Interviewer: The target is a bacterial ferredoxin: MAIDKVWRDDDINTCVACKICQSFAPRVFKVFDKMIVMPGVDYDKYENEIREAVESCPTGIIKIEHK

The starting antibody Fv, numbered sequentially along each chain, is: VH: QVQLPESGPRLVKPSETLSLTCSVSGESISSDDYYWTWIRQHPGKGLEWIGNIYYSGNAYYSPSLKTRLTISIDTSKNQFYLRLNSATAADTAVYYCARDLEPDPRLPDPDSGLDVWGQGTTVTVSS VL: DIVMTQSPLSLPVTPGEPASISCRSSQSLRLRRGIYLLDWYLQKPGQSPQLLIYLHFSRASGVPDRFSGSGSGTYFTLKISRVEAEDVGVYYCMQSGRYPDTFGQGTKVEIK

Backbone model:
Amino acid sequence: MAIDKVWRDDDINTCVACKICQSFAPRVFKVFDKMIVMPGVDYDKYENEIREAVESCPTGIIKIEHK
Amino acid sequence: QVQLPESGPRLVKPSETLSLTCSVSGESISSDDYYWTWIRQHPGKGLEWIGNIYYSGNAYYSPSLKTRLTISIDTSKNQFYLRLNSATAADTAVYYCARDLEPDPRLPDPDSGLDVWGQGTTVTVSS
Amino acid sequence: DIVMTQSPLSLPVTPGEPASISCRSSQSLRLRRGIYLLDWYLQKPGQSPQLLIYLHFSRASGVPDRFSGSGSGTYFTLKISRVEAEDVGVYYCMQSGRYPDTFGQGTKVEIK
């Protein structure tokens, strides 16, 4: 369904900067020494790509919240 | 045509700060598609990635240089910068700036990679 | 850090003959569905490096089709089907799929 929020949950684990999430959705996720969720993005436009990134993140730190 | 000339002092004394500027011409540095990158090459050696910066100001650095290194960007001047504190002779190198194109996964044959490089500037660290 | 190991480090060639350079990573470089941020660069004598191959197999604009890239996982190859005199220089592989970005040590190609 519609995605309201996307964030990195640092309480769960540490980002390993593997760029897997960026490779699915580069307009949403940018990887530096850690992944950053880009602000001001219409997440609904990239719903499938975001879900794939969540499922594929090796440390499970990408969280989404629906409206 | 995009060009990335490097500039700055060519001689730096030990313990001082090595400071370089990359001036981007032919396009805006404010792009979702690019990382702006510094790379160096020691005399007679291979290429070493130093770090890069996105136009938002987010940067990442080689771990070996991280404690001494700052990369910054000024979008109003269309420039990005390298500052390396506490220079030593081991920092003597040719310094290149380059543009790193992030591939768009929605395209069937996306472009990618360090597709534009500056001409390089030699910095010598010596008393 | 991912170590990129090139072989050979020096490659004397005769014009008209094929050449092959390998690049091995210390860890898998796989991203989504067969995507690898693995590039090849050529630095001709006295020049800045130039992009030859990106995404492990795609040729950059203006690169002749005698250059080809292949590989997967941890092992990648650059091939030149018929070496020309203008192909001399140092070839570098580079990965940017894992922090920090790292280059191979370079392969010097020269006419024997």

Designer: All structures and binding effects here are computed, not measured, and may be mistaken.

Interviewer: The first step is light G97F, in CDR-L3. What does the glycine touch?

Designer: That is unclear, since the starting design has no reliable placement on the target. The mutant scores above it and becomes the template. F97 lies against target C18 and I20, and its backbone hydrogen-bonds to that of K19. The ring probably gives the loop a hydrophobic anchor that glycine cannot supply.

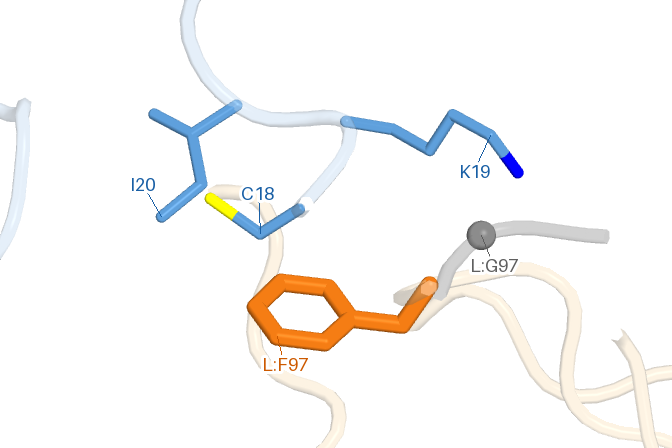
Light G97F beside target C18, K19 and I20, with the old side chain gray, the new one orange and target residues blue. Throughout, dashed lines are the polar contacts of just the one model drawn; only those that persist from model to model count as bonds in the text.

Interviewer: What about heavy D33V in CDR-H1 with light D101A in CDR-L3?

Designer: The aspartates form salt bridges with target R27 and K19, respectively. The pair scores level with the template, which stays. Neither replacement keeps a steady contact, but heavy R106 reaches target P26 and light R98 reaches V16. Those gains may compensate, or the bridges may be worth little, as is common near water.

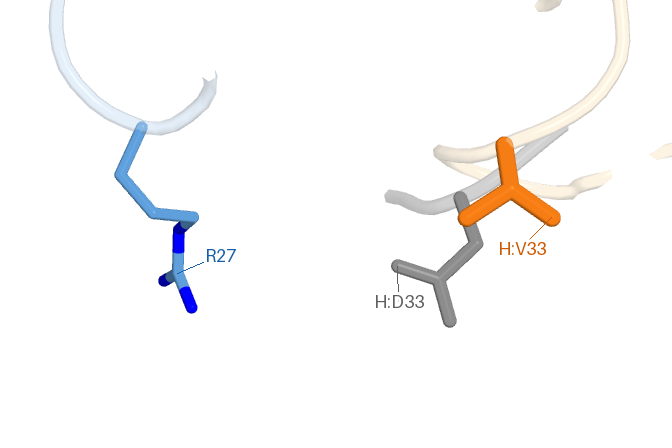
Heavy D33V, shown with target R27.

Interviewer: And heavy Y60H, in CDR-H2?

Designer: The tyrosine rests against target D33. Histidine is expected to reduce affinity, so it is dropped. The model can no longer place the antibody with confidence, leaving no contacts to explain the loss.

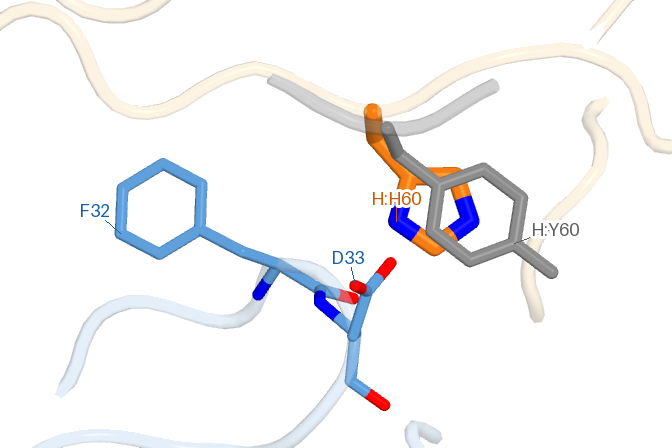
Heavy Y60H near target F32 and D33.

Interviewer: Next come heavy D32E, A59S and E102I together, one in each heavy CDR. What do they replace?

Designer: D32 makes a backbone hydrogen bond to target K30, and A59 grazes F32. E102 touches and hydrogen-bonds to Q22 and forms a salt bridge with K30. The trio is predicted to bind more tightly and becomes the template.

The longer E32 forms a salt bridge with target R27, S59 still only grazes F32, and I102 nestles against Q22 and K30, whose carbon stems can suit a hydrophobic neighbor. Heavy R106 also gains target K45, Y46 and E49, while a few contacts go, including light D101's bridge to K19. No single mutation can take the credit.

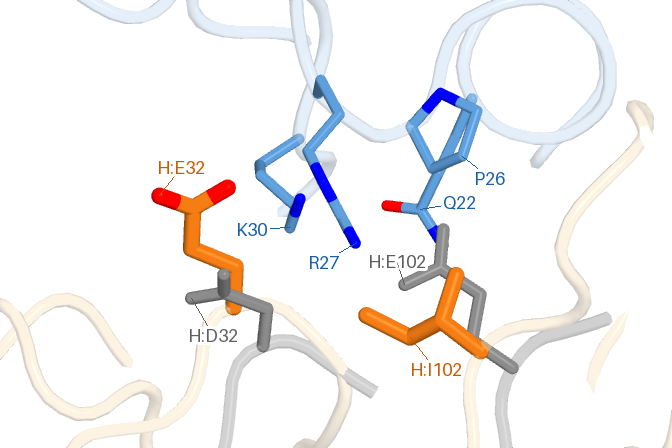
Heavy E102I and D32E with target Q22, P26, R27 and K30.

Interviewer: How does heavy Y54I fare alongside light R32M?

Designer: Y54, in CDR-H2, leans on target K30 and F32. R32, in CDR-L1, touches target F24 and hydrogen-bonds to the S23 backbone. The predicted effect is negative, and neither mutation is kept. Both replacements retain the nonpolar contacts, but methionine cannot make arginine's hydrogen bond. That may be the cost, though losing the tyrosine ring could also matter.

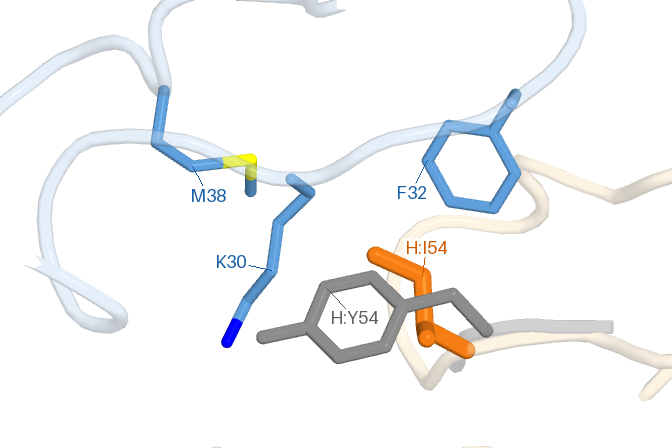
Heavy Y54I among target K30, F32 and M38.

Interviewer: What if CDR-H3 takes heavy I102F?

Designer: The isoleucine sits against target Q22 and K30. Phenylalanine scores below it, so I102 stays. The ring touches K19, Q22 and S23, leaving K30, and heavy Y35 loses its hold on Q22 and the V31 backbone. Heavy R106 also comes close to the like-charged target R27. The larger side chain seems to unsettle its neighbors.

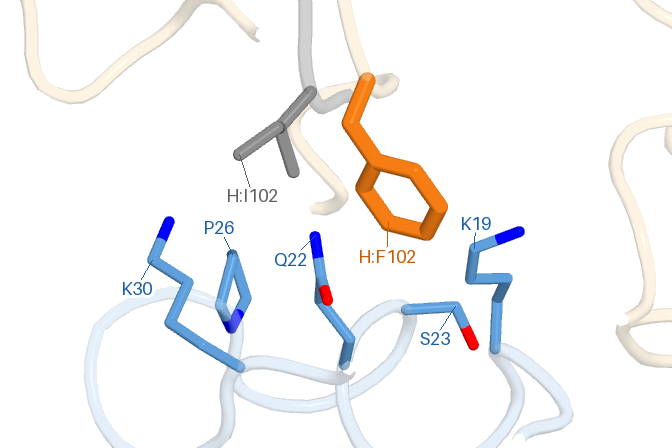
Heavy I102F with target K19, Q22, S23, P26 and K30.

Interviewer: Take heavy N58K, in CDR-H2, with light R32L.

Designer: N58 touches target F32, and R32 has its F24 contact and S23 hydrogen bond. This design is predicted to bind far more weakly and is discarded. K58 still meets F32 and L32 still meets F24, but the hydrogen bond is gone. Heavy R106 also loses target K45 and E49 and nears R27, where repulsion is plausible. This step cannot separate the two mutations.

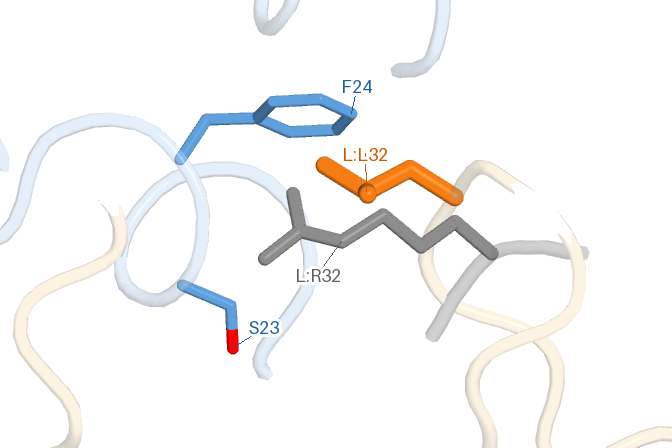
Light R32L beside target S23 and F24.

Interviewer: What happens with light Y99D, in CDR-L3?

Designer: The tyrosine spans target K19, V31 and F32 and hydrogen-bonds to the V31 backbone. The mutation is expected to reduce affinity, and the template stands. Aspartate makes only a salt bridge with K19, apparently too little in exchange for that broader set of contacts.

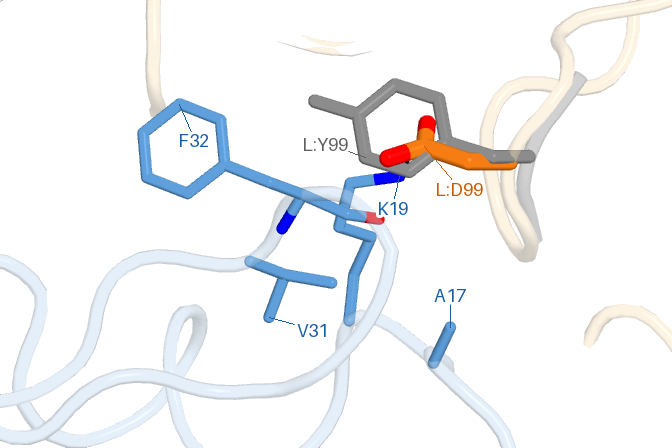
Light Y99D with target A17, K19, V31 and F32.

Interviewer: And heavy N58F combined with light S96R?

Designer: N58 meets target F32, while S96, in CDR-L3, makes a backbone hydrogen bond to K19. The combination scores below the template and is set aside. F58 touches both F32 and I36, and R96 keeps the backbone bond. Light D101 regains its bridge to K19, but light L31 and L37 lose that lysine. Arginine may disturb its surroundings, although either mutation could be responsible.

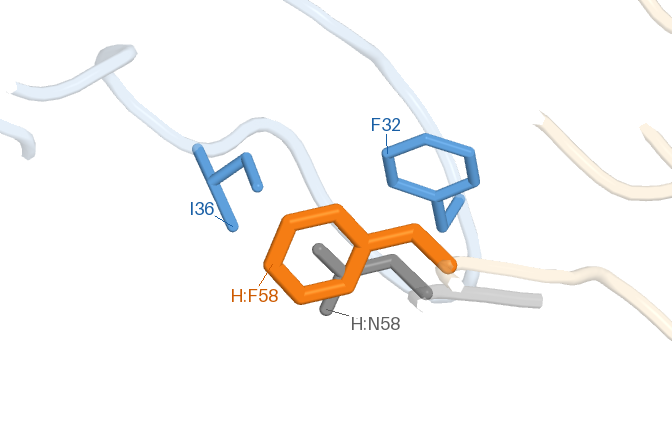
Heavy N58F next to target F32 and I36.

Interviewer: What does light R32L do alone?

Designer: It removes the arginine that touches target F24 and bonds to the S23 backbone. The predicted effect is strongly negative, so R32 remains. Leucine keeps only F24, and new salt bridges from light R33 to target E52 and light D101 to K19 do not rescue it. Since methionine also featured in a loss, arginine's long reach and polar tip probably matter here.

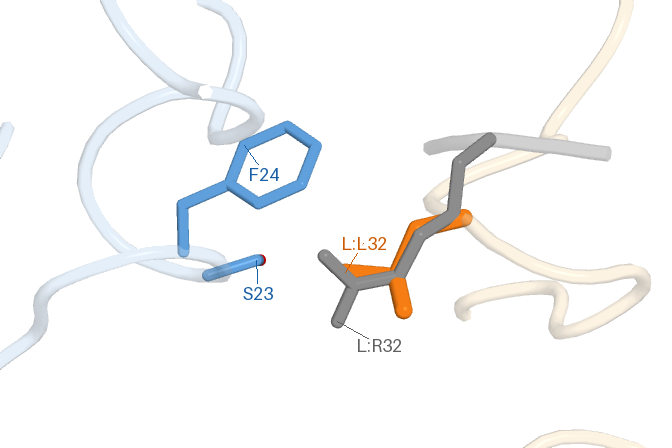
Light R32L as a single mutation, with target S23 and F24.

Interviewer: Now heavy P105V, in CDR-H3. Where is the proline?

Designer: Against target F24 and P26. Valine is expected to enhance affinity and enters the template. It touches S23 and F24 and makes a backbone-to-backbone hydrogen bond with S23. Unlike proline, valine has a backbone NH to donate, which may explain the gain. The loop also shifts: heavy D104 meets P26, and heavy R106 trades its K45 and Y46 contacts and E49 bridge for F24 and N48.

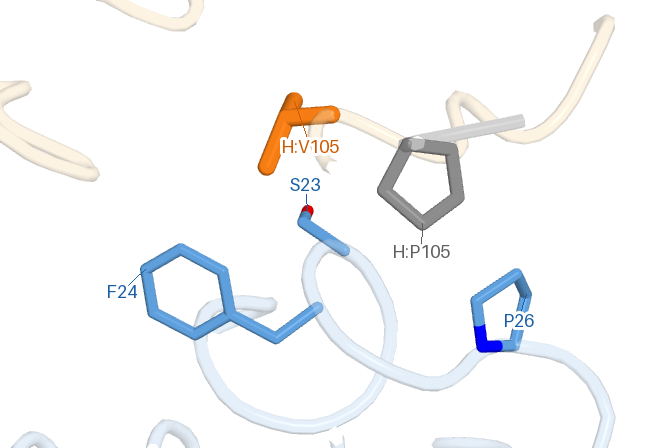
Heavy P105V with target S23, F24 and P26.

Interviewer: How about heavy N58V by itself?

Designer: The asparagine touches target F32. The mutant scores far below the template and is dropped. Valine touches F32 too, so the contacts do not explain the drop. Asparagine may support a loop shape that branched valine disfavors, consistent with the losses in designs carrying lysine or phenylalanine here.

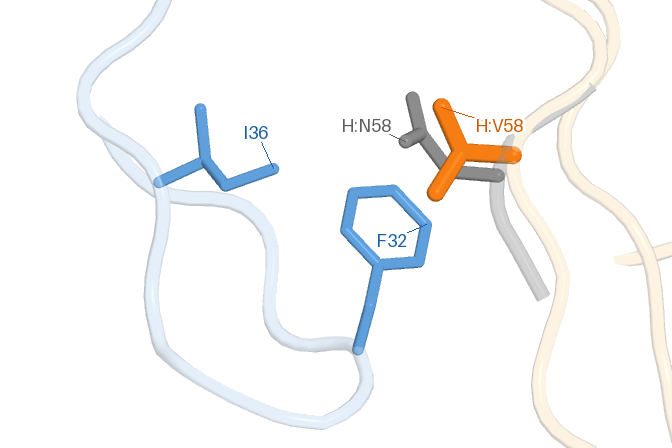
Heavy N58V near target F32 and I36.

Interviewer: What does heavy Y60Q bring?

Designer: The tyrosine lies against target D33. Predicted affinity is about unchanged, so Y60 stays. Glutamine touches F32 and hydrogen-bonds to its backbone, while light Y99 loses its K19 contact and V31 bond. Gains and losses may cancel. A ring seems unnecessary here, though histidine fared poorly in an earlier template.

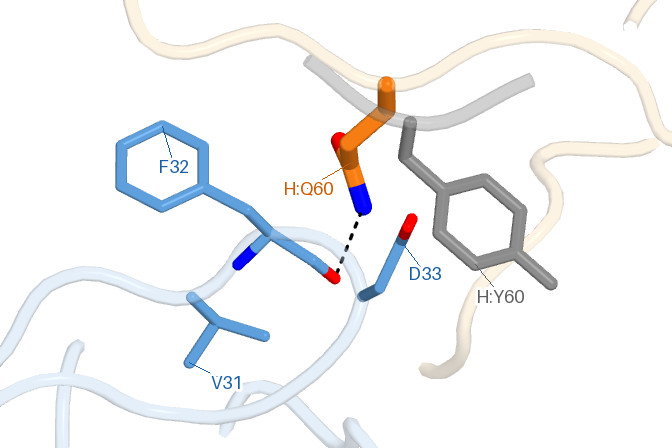
Heavy Y60Q with target V31, F32 and D33.

Interviewer: Consider heavy R106S together with light Y99N.

Designer: R106, in CDR-H3, touches target F24, N48 and E49, bonds to the N48 backbone and forms a salt bridge with E52. Y99 covers A17, K19, V31 and F32, with hydrogen bonds to the A17 and V31 backbones. The predicted effect is positive, and both mutations join the template.

S106 touches only E49. N99 keeps the A17 bond and hydrogen-bonds to K19 and the F32 backbone, while heavy K66, in the framework, gains a salt bridge with target D33. Asparagine's amide both donates and accepts hydrogen bonds, which might suit this site better than aspartate did, but the serine could equally drive the gain.

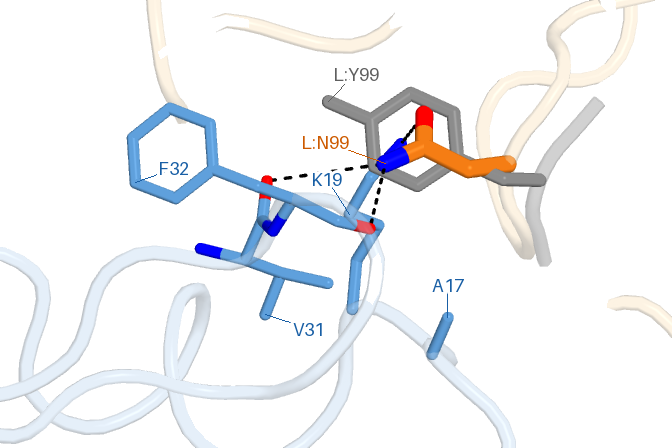
Light Y99N with target A17, K19, V31 and F32.

Interviewer: Does light L31I, in CDR-L1, change anything?

Designer: The leucine contacts target I20 and S23. Its isomer scores about the same and is not adopted. Isoleucine reaches the same two residues, suggesting that the exact branching matters little.

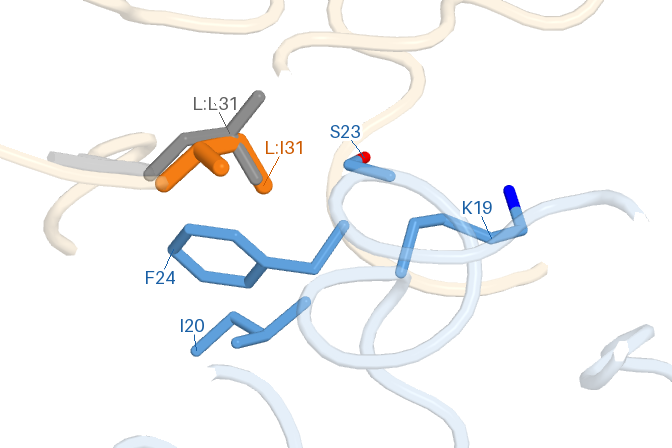
Light L31I among target K19, I20, S23 and F24.

Interviewer: And heavy V105L?

Designer: The valine touches target S23 and F24 and has the backbone bond to S23. The predicted effect is neutral, so V105 remains. Leucine preserves all of this, fitting the idea that the backbone matters more than an extra carbon.

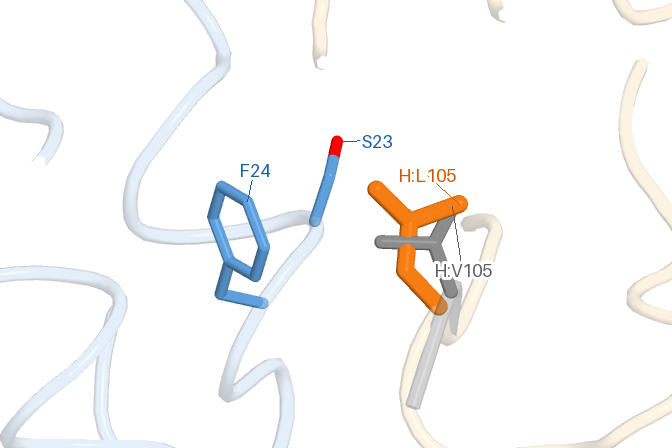
Heavy V105L beside target S23 and F24.

Interviewer: What follows from light D101G?

Designer: In this template the aspartate forms a salt bridge with target K19. Glycine is predicted to bind about as tightly, and the template is kept. It makes no lasting contact, and heavy K66's bridge and light N99's A17 bond also go, while light L31 moves from I20 to K19. As the earlier alanine hinted, the D101 bridge looks dispensable.

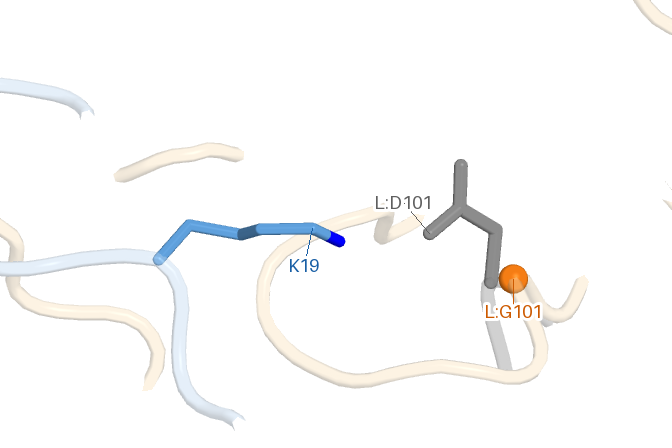
Light D101G, shown with target K19.

Interviewer: What about light L37N, in CDR-L1?

Designer: The leucine rests on target K19. The mutant scores on a par with the template and is not carried forward. Asparagine has no steady contact, but light L31 switches from I20 to K19, perhaps filling in.

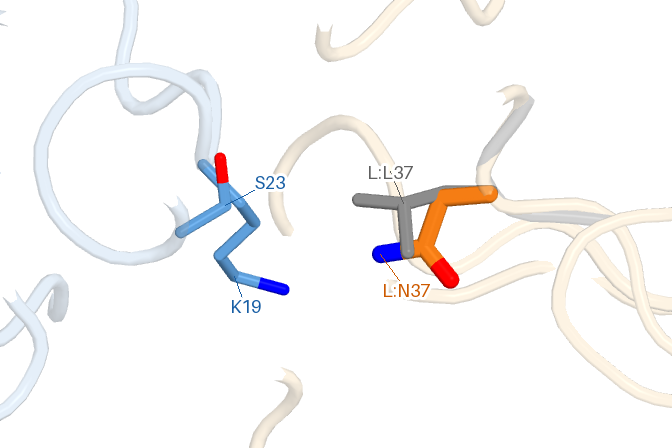
Light L37N near target K19 and S23.

Interviewer: Which design comes out best overall?

Designer: The one with heavy D32E, A59S, E102I, P105V and R106S, plus light G97F and Y99N. It scores far above the start, and its interface is confidently modelled.

Its sequence is: VH: QVQLPESGPRLVKPSETLSLTCSVSGESISSEDYYWTWIRQHPGKGLEWIGNIYYSGNSYYSPSLKTRLTISIDTSKNQFYLRLNSATAADTAVYYCARDLIPDVSLPDPDSGLDVWGQGTTVTVSS VL: DIVMTQSPLSLPVTPGEPASISCRSSQSLRLRRGIYLLDWYLQKPGQSPQLLIYLHFSRASGVPDRFSGSGSGTYFTLKISRVEAEDVGVYYCMQSFRNPDTFGQGTKVEIK

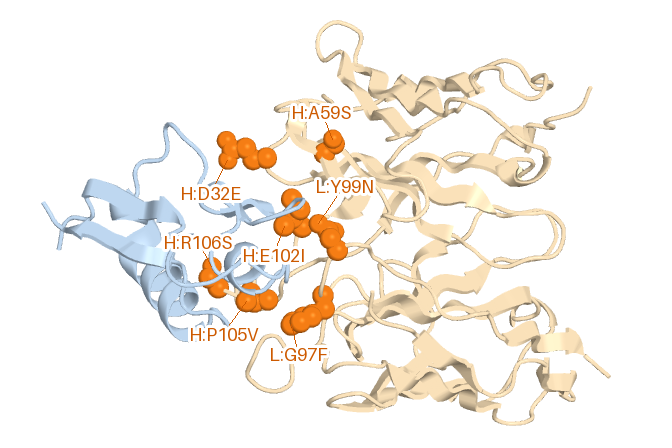
The whole final complex, with the target pale blue, the binder pale orange and side chains that differ from the start as orange spheres.

Interviewer: So what does this target want from a binder?

Designer: The predictions favor hydrophobic contact and backbone hydrogen bonds along target C18 to F24. That means an aromatic ring at light 97 against C18 and I20, valine or leucine at heavy 105 by S23 and F24, and leucine or isoleucine at light 31. Light 32 favors arginine, which in the best design touches F24 and pairs with E52.

Around target Q22, K30 and F32, the preferred design has tyrosines at heavy 35 and 54, asparagine at heavy 58 and isoleucine at heavy 102. Glutamate at heavy 32 facing R27, asparagine at light 99 and serine at heavy 106 also belong to it, though each arrived with other mutations. Light 37 and 101 appear tolerant.

The predictions argue most strongly against leucine at light 32 and valine at heavy 58, and also against phenylalanine at heavy 102, histidine at heavy 60 and aspartate at light 99. They give little reason to trade close packing and backbone hydrogen bonds for a salt bridge to K19.